Client: How does the starting antibody Fv sit on its target, an XRE family transcriptional regulator?

Target: MFITFKVGKCRIPELCKKRGISLSQLAAMVGVSKTQMSDYVSLRNLPSIERTYNIAMMLGCAPEDLYEWIEVSDSNTEG

Starting design: VH: QITLKESGPTLVKPTQTLTLTCTVSGFSLTSANINWIRQPPGKALEWLGVIWADGDKTYNAAFMSRLTITKDNSKNQVVLTMNNMDPVDTATYYCARYGESGWDLAMYYWGQGTLVTVSS VL: DIQMTQSPSSLSASVGDRVTITCKASQDILQYLAWYQQKPGKAPKLLIYDASTRATGVPDRFSGSGYGTDFTFTISSLQPEDIATYFCQQVLVAPDTFGQGTKLEIK

Computed backbone of the complex, before any changes:
Amino acid sequence: MFITFKVGKCRIPELCKKRGISLSQLAAMVGVSKTQMSDYVSLRNLPSIERTYNIAMMLGCAPEDLYEWIEVSDSNTEG
Amino acid sequence: QITLKESGPTLVKPTQTLTLTCTVSGFSLTSANINWIRQPPGKALEWLGVIWADGDKTYNAAFMSRLTITKDNSKNQVVLTMNNMDPVDTATYYCARYGESGWDLAMYYWGQGTLVTVSS
Amino acid sequence: DIQMTQSPSSLSASVGDRVTITCKASQDILQYLAWYQQKPGKAPKLLIYDASTRATGVPDRFSGSGYGTDFTFTISSLQPEDIATYFCQQVLVAPDTFGQGTKLEIK
């Protein structure tokens, strides 16, 4: 009965492309470094919930739309 | 089965407007992002633009002044309109779909292409 | 616009050879690079996306690697049916841009 989710691929580059802005422009708009933004895109780090909301607002989408969400079945992925 | 097919005139005179239709099957245009790409004979591919699932467009700035992409979701058609054609615009024109779910920006599905020749 | 510099522009190799093609982006595109095969008179066929992920149904002999600006495409053992032109494409920043291609011939 317990269902968990893992983050899949990041949609931030697609959303930037659609809006005609660069990742660097988005980073400046939300107050993060280019390196931090690259980390969010590459899944080396995830944004905080506050950062997620602000990025989504800038891109015109819901916060959960910034990433693919993969439902995880039981114990096959416990690390 | 996912398919795309380009149709329209194969010969256009200089200064005329080209209209090409991409007819799609096996998926909904409301959940897909459709690109137009062209390839002049013997040359590299050139990206013209994309119409996103929600109807927004992103154009290559080099063609932006004379390029329009529209779609009719109920007819499964995406339409390319390019004004003021010139002999240098002679190329094979393709429509192509980005991958699943919008976060996959490689073009998995291509039409067969249609050659458009611009000459007197 | 991001320029994609592909090398070599042409290549002649024997069946069974390892073939390597490189693509360099004029600015950082992370992993947002695809490789295509195009046979004469046909539309391009996607081989590799996200720099290193094979598309469905693509034989194991095709592979890709790289991140950032420098990318490599490899055919581990060339087959006769691999005669084609191969292109890289960056998909991070509009306009999408393509390499000039590498024409691969069998000697």
């Amino acid at each position: 009965m317990f269902i968990t989710f893992k983050v899949g691929k990041c949609r931030i580059p697609e959303l930037c492309k659609k809006r005609g802005i660069s990742l660097s422009q988005l980073a400046a708009m939300v107050g993060v470094s280019k390196t931090q933004m690259s980390d969010y895109v590459s899944l080396r780090n995830l944004p905080s919930i506050e950062r997620t909301y602000n990025i989504a607002m800038m891109l015109g989408c819901a916060p959960e739309d910034l990433y693919e969400w993969i439902e995880v079945s039981d114990s096959n992925t416990e690390g | 089965q996912i398919t795309l097919k380009e149709s329209g005139p194969t010969l256009v005179k200089p200064t005329q407007t080209l209209t090409l239709t991409c007819t799609v099957s096996g998926f909904s245009l409301t959940s897909a992002n459709i690109n137009w790409i062209r390839q002049p004979p013997g040359k590299a591919l050139e990206w013209l633009g994309v119409i996103w699932a929600d109807g927004d467009k992103t154009y290559n700035a080099a063609f932006m002044s004379r390029l329009t992409i529209t779609k009719d979701n109920s007819k499964n058609q995406v339409v390319l309109t390019m004004n003021n054609m010139d002999p240098v615009d002679t190329a094979t024109y393709y429509c192509a779909r980005y991958g699943e779910s919008g976060w996959d920006l490689a073009m998995y599905y291509w039409g067969q292409g249609t050659l458009v020749t611009v000459s007197s | 616009d991001i320029q994609m510099t592909q090398s070599p522009s042409s290549l002649s190799a024997s069946v069974g050879d390892r073939v390597t093609i490189t693509c360099k982006a004029s600015q950082d595109i992370l992993q947002y690079l695809a490789w295509y095969q195009q046979k004469p008179g046909k539309a391009p066929k996607l081989l590799i996306y996200d720099a290193s992920t094979r598309a469905t149904g693509v034989p194991d002999r095709f592979s890709g690697s790289g991140y950032g600006t420098d990318f490599t495409f490899t055919i581990s053992s060339l087959q006769p049916e691999d005669i084609a032109t191969y292109f890289c494409q960056q998909v991070l920043v509009a306009p999408d841009t393509f390499g000039q291609g590498t024409k691969l011939e069998i000697k």

Consultant: Structures and binding changes alike are computed rather than measured, reflecting how a structure prediction model judges each variant's interface. Numbering is sequential along each chain, and heavy or light marks an antibody residue.

Target lysines organize the site. Lys17 forms a salt bridge with light Asp96 and hydrogen bonds with heavy Tyr98 and the light Val91 backbone. Lys18 pairs with heavy Asp54 and Asp56, and Lys9 with light Asp50. Heavy Trp52, Trp103 and Leu105 pack around these charges, while light Leu30, Tyr32 and Leu92 together cover target Pro13, Leu23 and Val41.

Client: The first step swaps light alanine 94 to tyrosine. What happens?

Consultant: Predicted affinity decreases sharply. Alanine rests against target Lys17, whereas the variant cannot be placed reliably. There may be too little room for an aromatic ring.

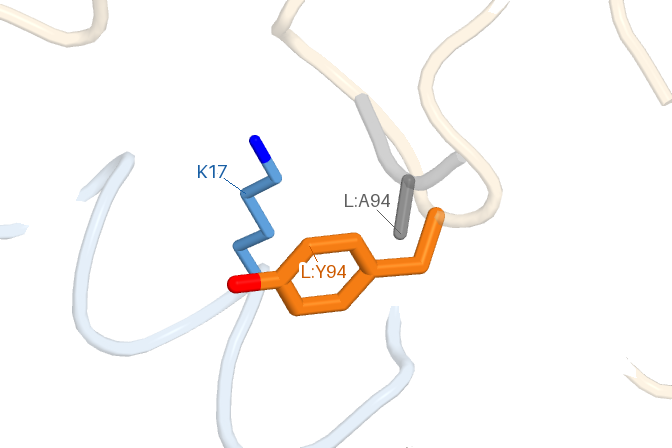
Light alanine 94 to tyrosine near target Lys17, with the old side chain gray, the new one orange and target residues blue. Throughout, dashed lines are the polar contacts of just the one model drawn; a bond that most other predictions lack is treated as absent in the text.

Client: And light aspartate 96 to glutamate?

Consultant: A large predicted loss. Aspartate forms a salt bridge with target Lys17; with glutamate, the pose is uncertain. Since the charge is unchanged, the extra methylene probably spoils the geometry.

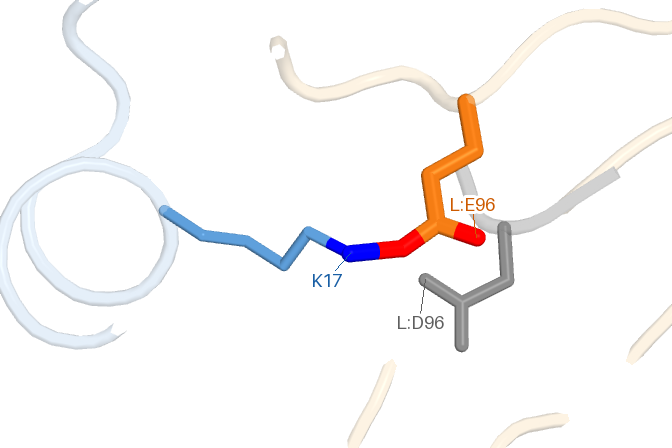
Light aspartate 96 to glutamate, beside target Lys17.

Client: What about heavy asparagine 33 to glycine together with light aspartate 96 to glutamate?

Consultant: The pair comes out far behind in the prediction, with no dependable pose. Heavy Asn33 only grazes target Glu14. Disturbing the bridge to target Lys17 could explain the loss alone, so glycine's effect is unknown.

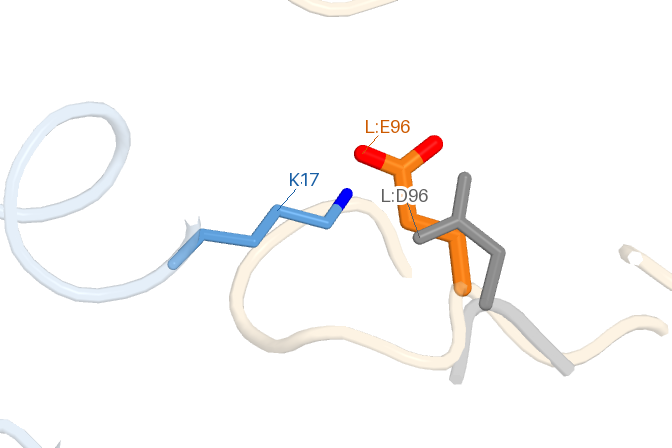
Light aspartate 96 to glutamate near target Lys17, overlaid on the earlier design's pose.

Client: How does heavy aspartate 54 to tryptophan fare?

Consultant: It is expected to reduce affinity greatly. A bulky neutral ring cannot reproduce the salt bridge to target Lys18, and no trustworthy arrangement emerges.

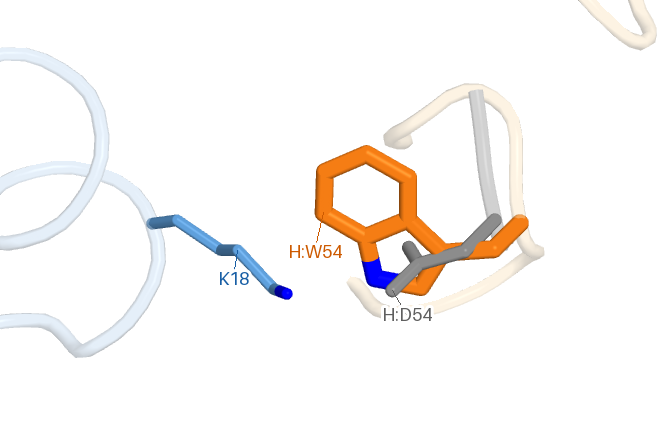
Heavy aspartate 54 to tryptophan, beside target Lys18.

Client: Light aspartate 96 to tyrosine?

Consultant: The modelled interface deteriorates severely, leaving the new contacts unclear. Tyrosine removes the charge facing target Lys17 and adds bulk, and both plausibly hurt.

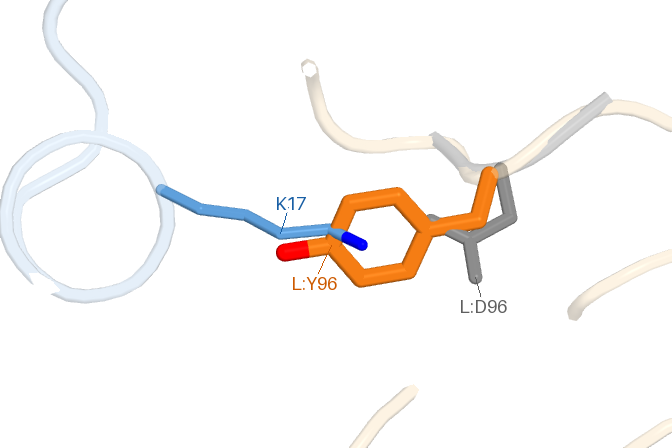
Light aspartate 96 to tyrosine near target Lys17, overlaid on the earlier pose.

Client: What does heavy tryptophan 103 to arginine do?

Consultant: Predicted affinity is about unchanged. Tryptophan lies against target Lys9, Arg11 and Glu68. Arginine keeps the Lys9 and Glu68 packing and adds a backbone hydrogen bond to Lys9, but light Val91 loses its bond to target Lys17. These changes may cancel, and the swap is not kept.

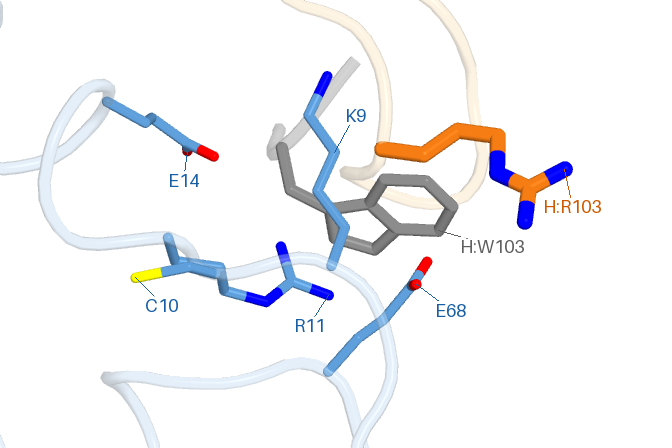
Heavy tryptophan 103 to arginine, among target Lys9, Arg11 and Glu68.

Client: And heavy tryptophan 103 to glutamate?

Consultant: It comes out level in the prediction and is also left out. Glutamate still touches target Lys9 and Arg11 but sits near the like charge of Glu68, and the light Val91 bond again disappears. This position apparently tolerates either charge.

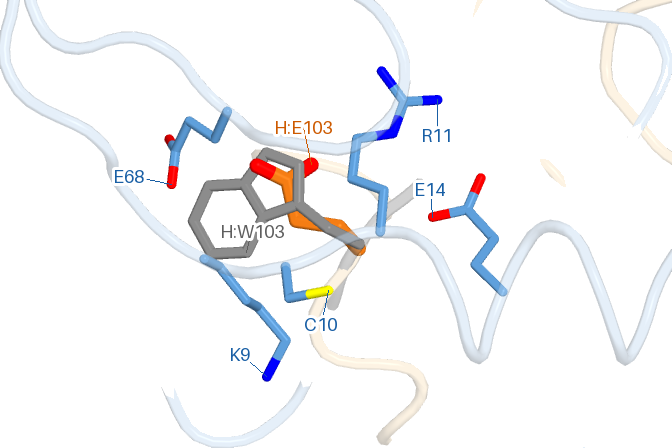
Heavy tryptophan 103 to glutamate, among target Lys9, Arg11 and Glu68.

Client: The next step combines heavy threonine 58 to glutamine with light leucine 30 to asparagine.

Consultant: That gives a predicted loss. The threonine skims target Lys17 and Lys18, and the leucine leans on target Val41; the variant's placement is uncertain. Making a hydrophobic contact polar may be costly, but neither swap is isolated.

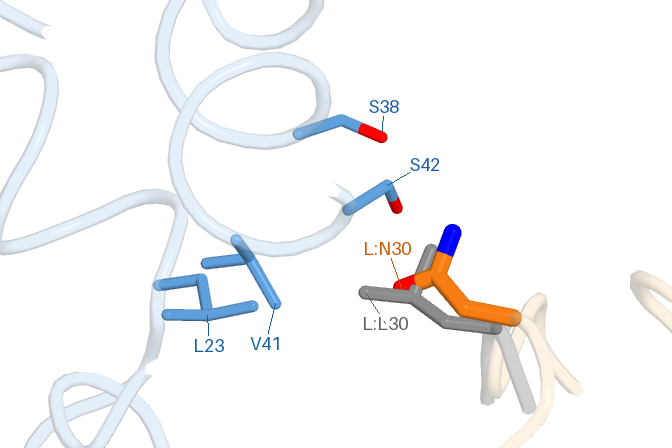
Light leucine 30 to asparagine near target Leu23, Ser38, Val41 and Ser42, overlaid on the earlier pose.

Client: What about heavy aspartate 54 to serine?

Consultant: Predicted affinity decreases, and the pose is unresolved. With both small serine and large tryptophan falling behind, the likely common cause is the missing negative charge opposite target Lys18.

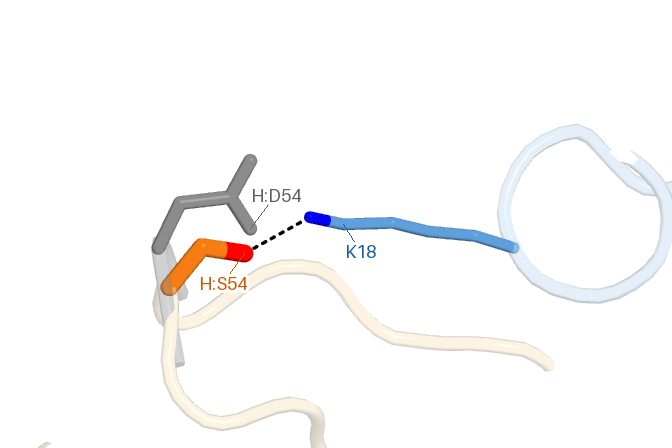
Heavy aspartate 54 to serine, beside target Lys18.

Client: Light aspartate 96 to tryptophan?

Consultant: A large predicted loss, without a credible pose. Like tyrosine, tryptophan gives up the salt bridge to target Lys17 and probably crowds a site that suits a short acid.

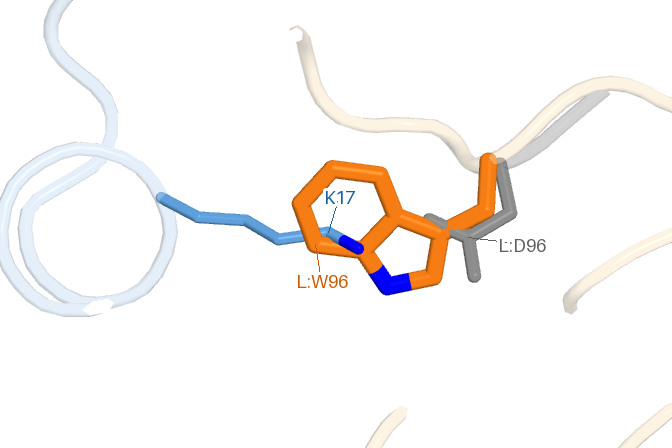
Light aspartate 96 to tryptophan near target Lys17, overlaid on the earlier pose.

Client: How about light leucine 92 to histidine plus light aspartate 96 to asparagine?

Consultant: Together they are expected to reduce affinity sharply. Histidine brings polarity where leucine meets target Pro13 and Leu23, while asparagine keeps aspartate's size but offers target Lys17 no charge. Either could be responsible, and the new contacts are too uncertain to read. The starting design remains the running best.

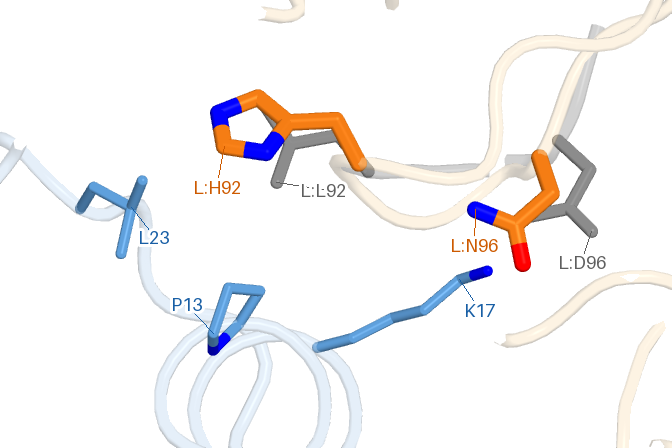
Light leucine 92 to histidine and aspartate 96 to asparagine near target Pro13, Lys17 and Leu23, overlaid on the earlier pose.

Client: And heavy tryptophan 103 to histidine with light glutamine 31 to asparagine?

Consultant: The modelled interface improves, and both swaps enter the running best. Tryptophan's broad packing across target Lys9, Arg11 and Glu68 gives way to a histidine that touches Arg11 and hydrogen bonds to it. Light position 31 has no steady target contact before or after. The new bond may help, though this step cannot separate the two swaps.

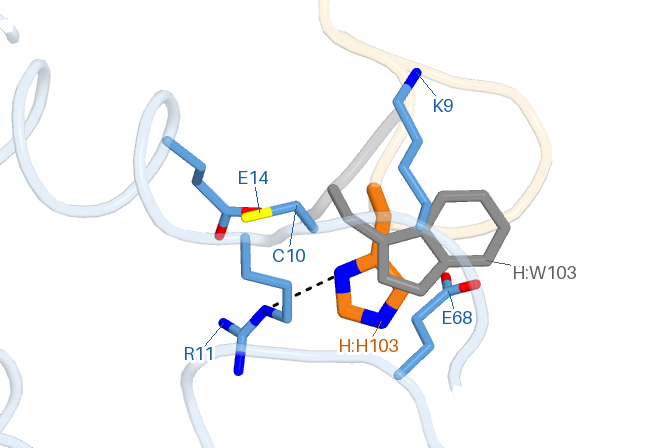
Heavy tryptophan 103 to histidine, among target Lys9, Arg11, Glu14 and Glu68.

Client: From there, what does heavy leucine 105 to methionine do?

Consultant: Predicted affinity increases, so methionine is carried forward. Leucine contacts target Glu14, while methionine also reaches Pro13 and Lys17. Its longer, flexible chain seems to fit this helix better, even though heavy Asp104 loses a salt bridge to target Lys9.

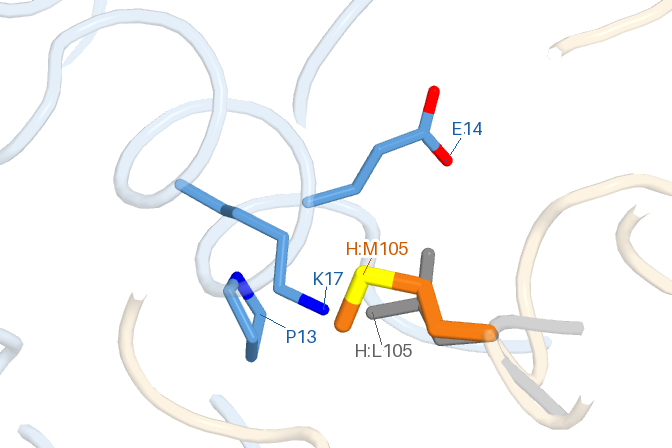
Heavy leucine 105 to methionine, beside target Pro13, Glu14 and Lys17.

Client: Heavy tryptophan 52 to tyrosine?

Consultant: It comes out behind in the prediction. Tryptophan spans target Glu14, Lys17 and Lys18, but tyrosine covers only Lys18. Heavy Thr58 also loses a hydrogen bond to the target Lys18 backbone, heavy Met105 leaves target Lys17, and light Leu92 leaves target Leu23. The larger ring may help seat both chains.

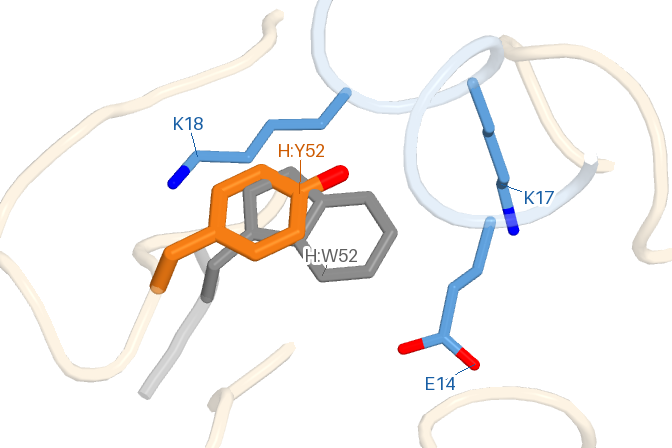
Heavy tryptophan 52 to tyrosine, beside target Glu14, Lys17 and Lys18.

Client: And heavy tryptophan 52 to arginine?

Consultant: Predicted affinity decreases steeply, and the complex has no reliable arrangement. Arginine removes the broad ring and probably puts an unfavorable positive charge near target Lys17 and Lys18.

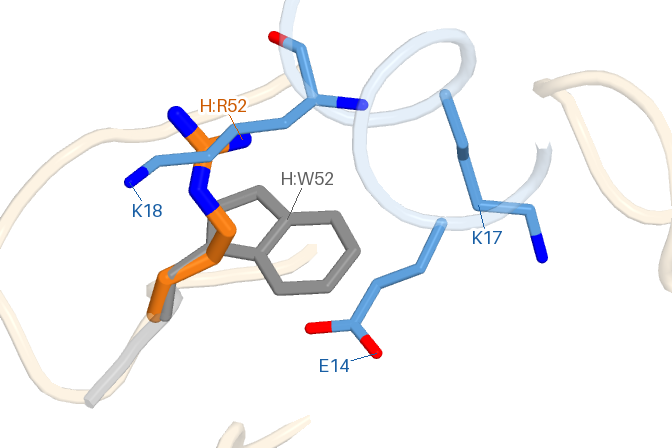
Heavy tryptophan 52 to arginine near target Glu14, Lys17 and Lys18, overlaid on the earlier pose.

Client: What happens with heavy aspartate 104 to tryptophan?

Consultant: The modelled interface deteriorates. In the running best, the aspartate only brushes target Lys9. Tryptophan settles against target Arg11 and Glu68, while heavy His103 loses its Arg11 packing, suggesting that the neighbors compete for one surface.

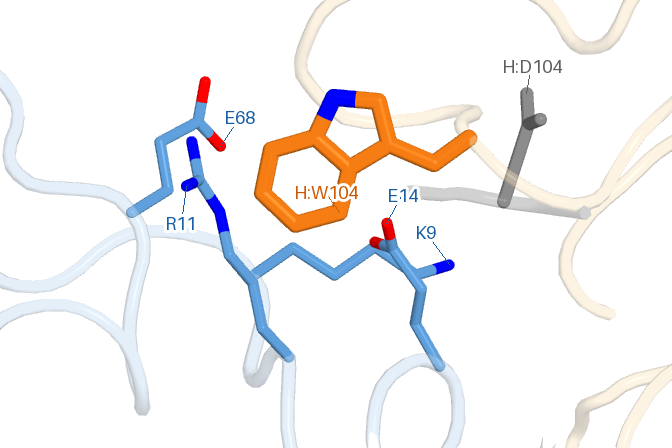
Heavy aspartate 104 to tryptophan, among target Lys9, Arg11, Glu14 and Glu68.

Client: Heavy tyrosine 98 to glutamate?

Consultant: Predicted affinity holds roughly steady, and tyrosine stays. Its hydrogen bond to target Lys17 seems dispensable, since glutamate makes no lasting target contact. An acid near a lysine does not guarantee a salt bridge.

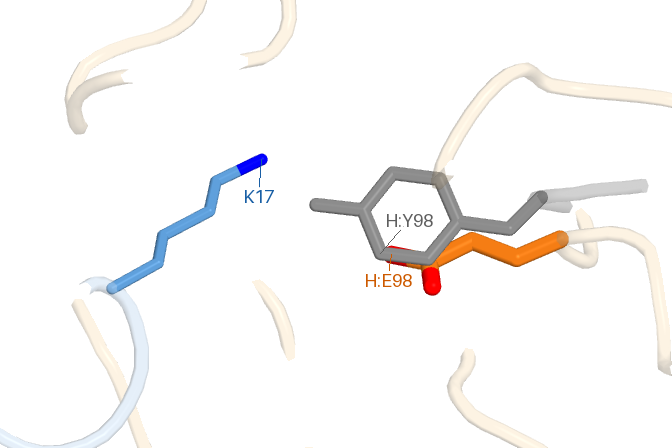
Heavy tyrosine 98 to glutamate, near target Lys17.

Client: And light valine 93 to aspartate?

Consultant: A predicted gain, and the swap joins the running best. Valine scarcely reaches target Lys17, whereas aspartate sits against target Ser22 and hydrogen bonds to the Leu23 backbone, which valine's side chain cannot do. That added anchor likely explains the gain, despite heavy Tyr98 losing its bond to target Lys17.

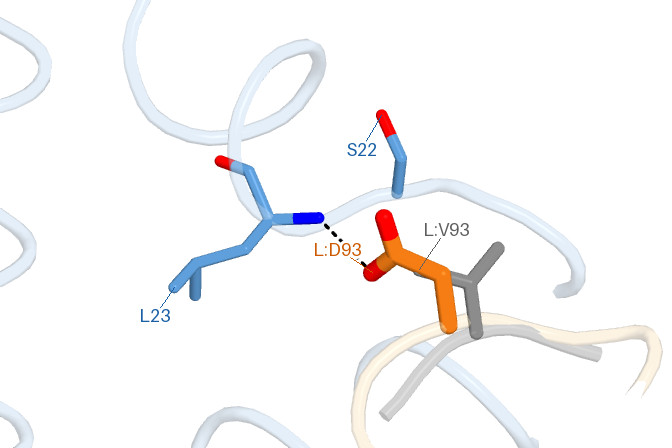
Light valine 93 to aspartate, beside target Ser22 and Leu23.

Client: Which design is best overall?

Consultant: The one combining heavy tryptophan 103 to histidine, heavy leucine 105 to methionine, light glutamine 31 to asparagine and light valine 93 to aspartate. It comes out far ahead of the start in the prediction, with a confidently modelled interface.

Final design: VH: QITLKESGPTLVKPTQTLTLTCTVSGFSLTSANINWIRQPPGKALEWLGVIWADGDKTYNAAFMSRLTITKDNSKNQVVLTMNNMDPVDTATYYCARYGESGHDMAMYYWGQGTLVTVSS VL: DIQMTQSPSSLSASVGDRVTITCKASQDILNYLAWYQQKPGKAPKLLIYDASTRATGVPDRFSGSGYGTDFTFTISSLQPEDIATYFCQQVLDAPDTFGQGTKLEIK

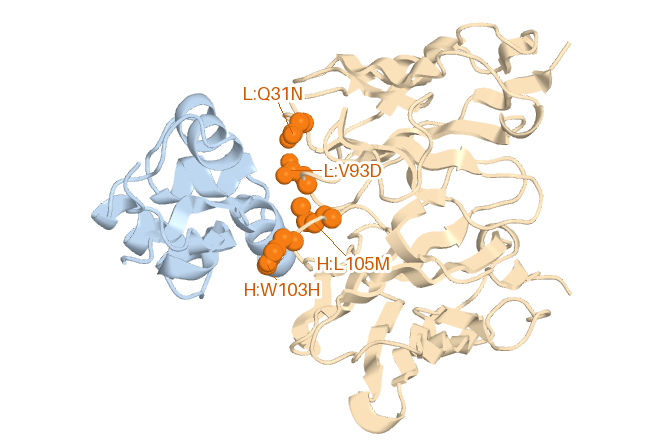
The whole final complex, with the target pale blue, the binder pale orange and side chains that differ from the start as orange spheres.

Client: So what does this target want from a binder?

Consultant: The predictions favor short acids facing its lysines. In the final design, light Asp96 meets target Lys17, heavy Asp54 and Asp56 meet Lys18, and light Asp50 and heavy Asp104, its bridge restored, meet Lys9.

They also favor broad packing across target Pro13 to Lys18, from a large aromatic at heavy 52 and a flexible methionine at heavy 105, with a small residue at light 94. Light Leu30, Tyr32 and Leu92 provide hydrophobic cover for target Pro13 and Val41. Polar side chains add hydrogen bonds: light Asp93 and heavy Thr58 to the target backbone, heavy His103 to target Arg11 and Glu14, and light framework Tyr67 to target Arg44.

Heavy 98 and 103 appear tolerant of change. The predictions argue against lengthening or neutralizing light Asp96, removing the charge of heavy Asp54, putting a smaller ring or positive charge at heavy 52, and adding bulky rings at light 94 or heavy 104.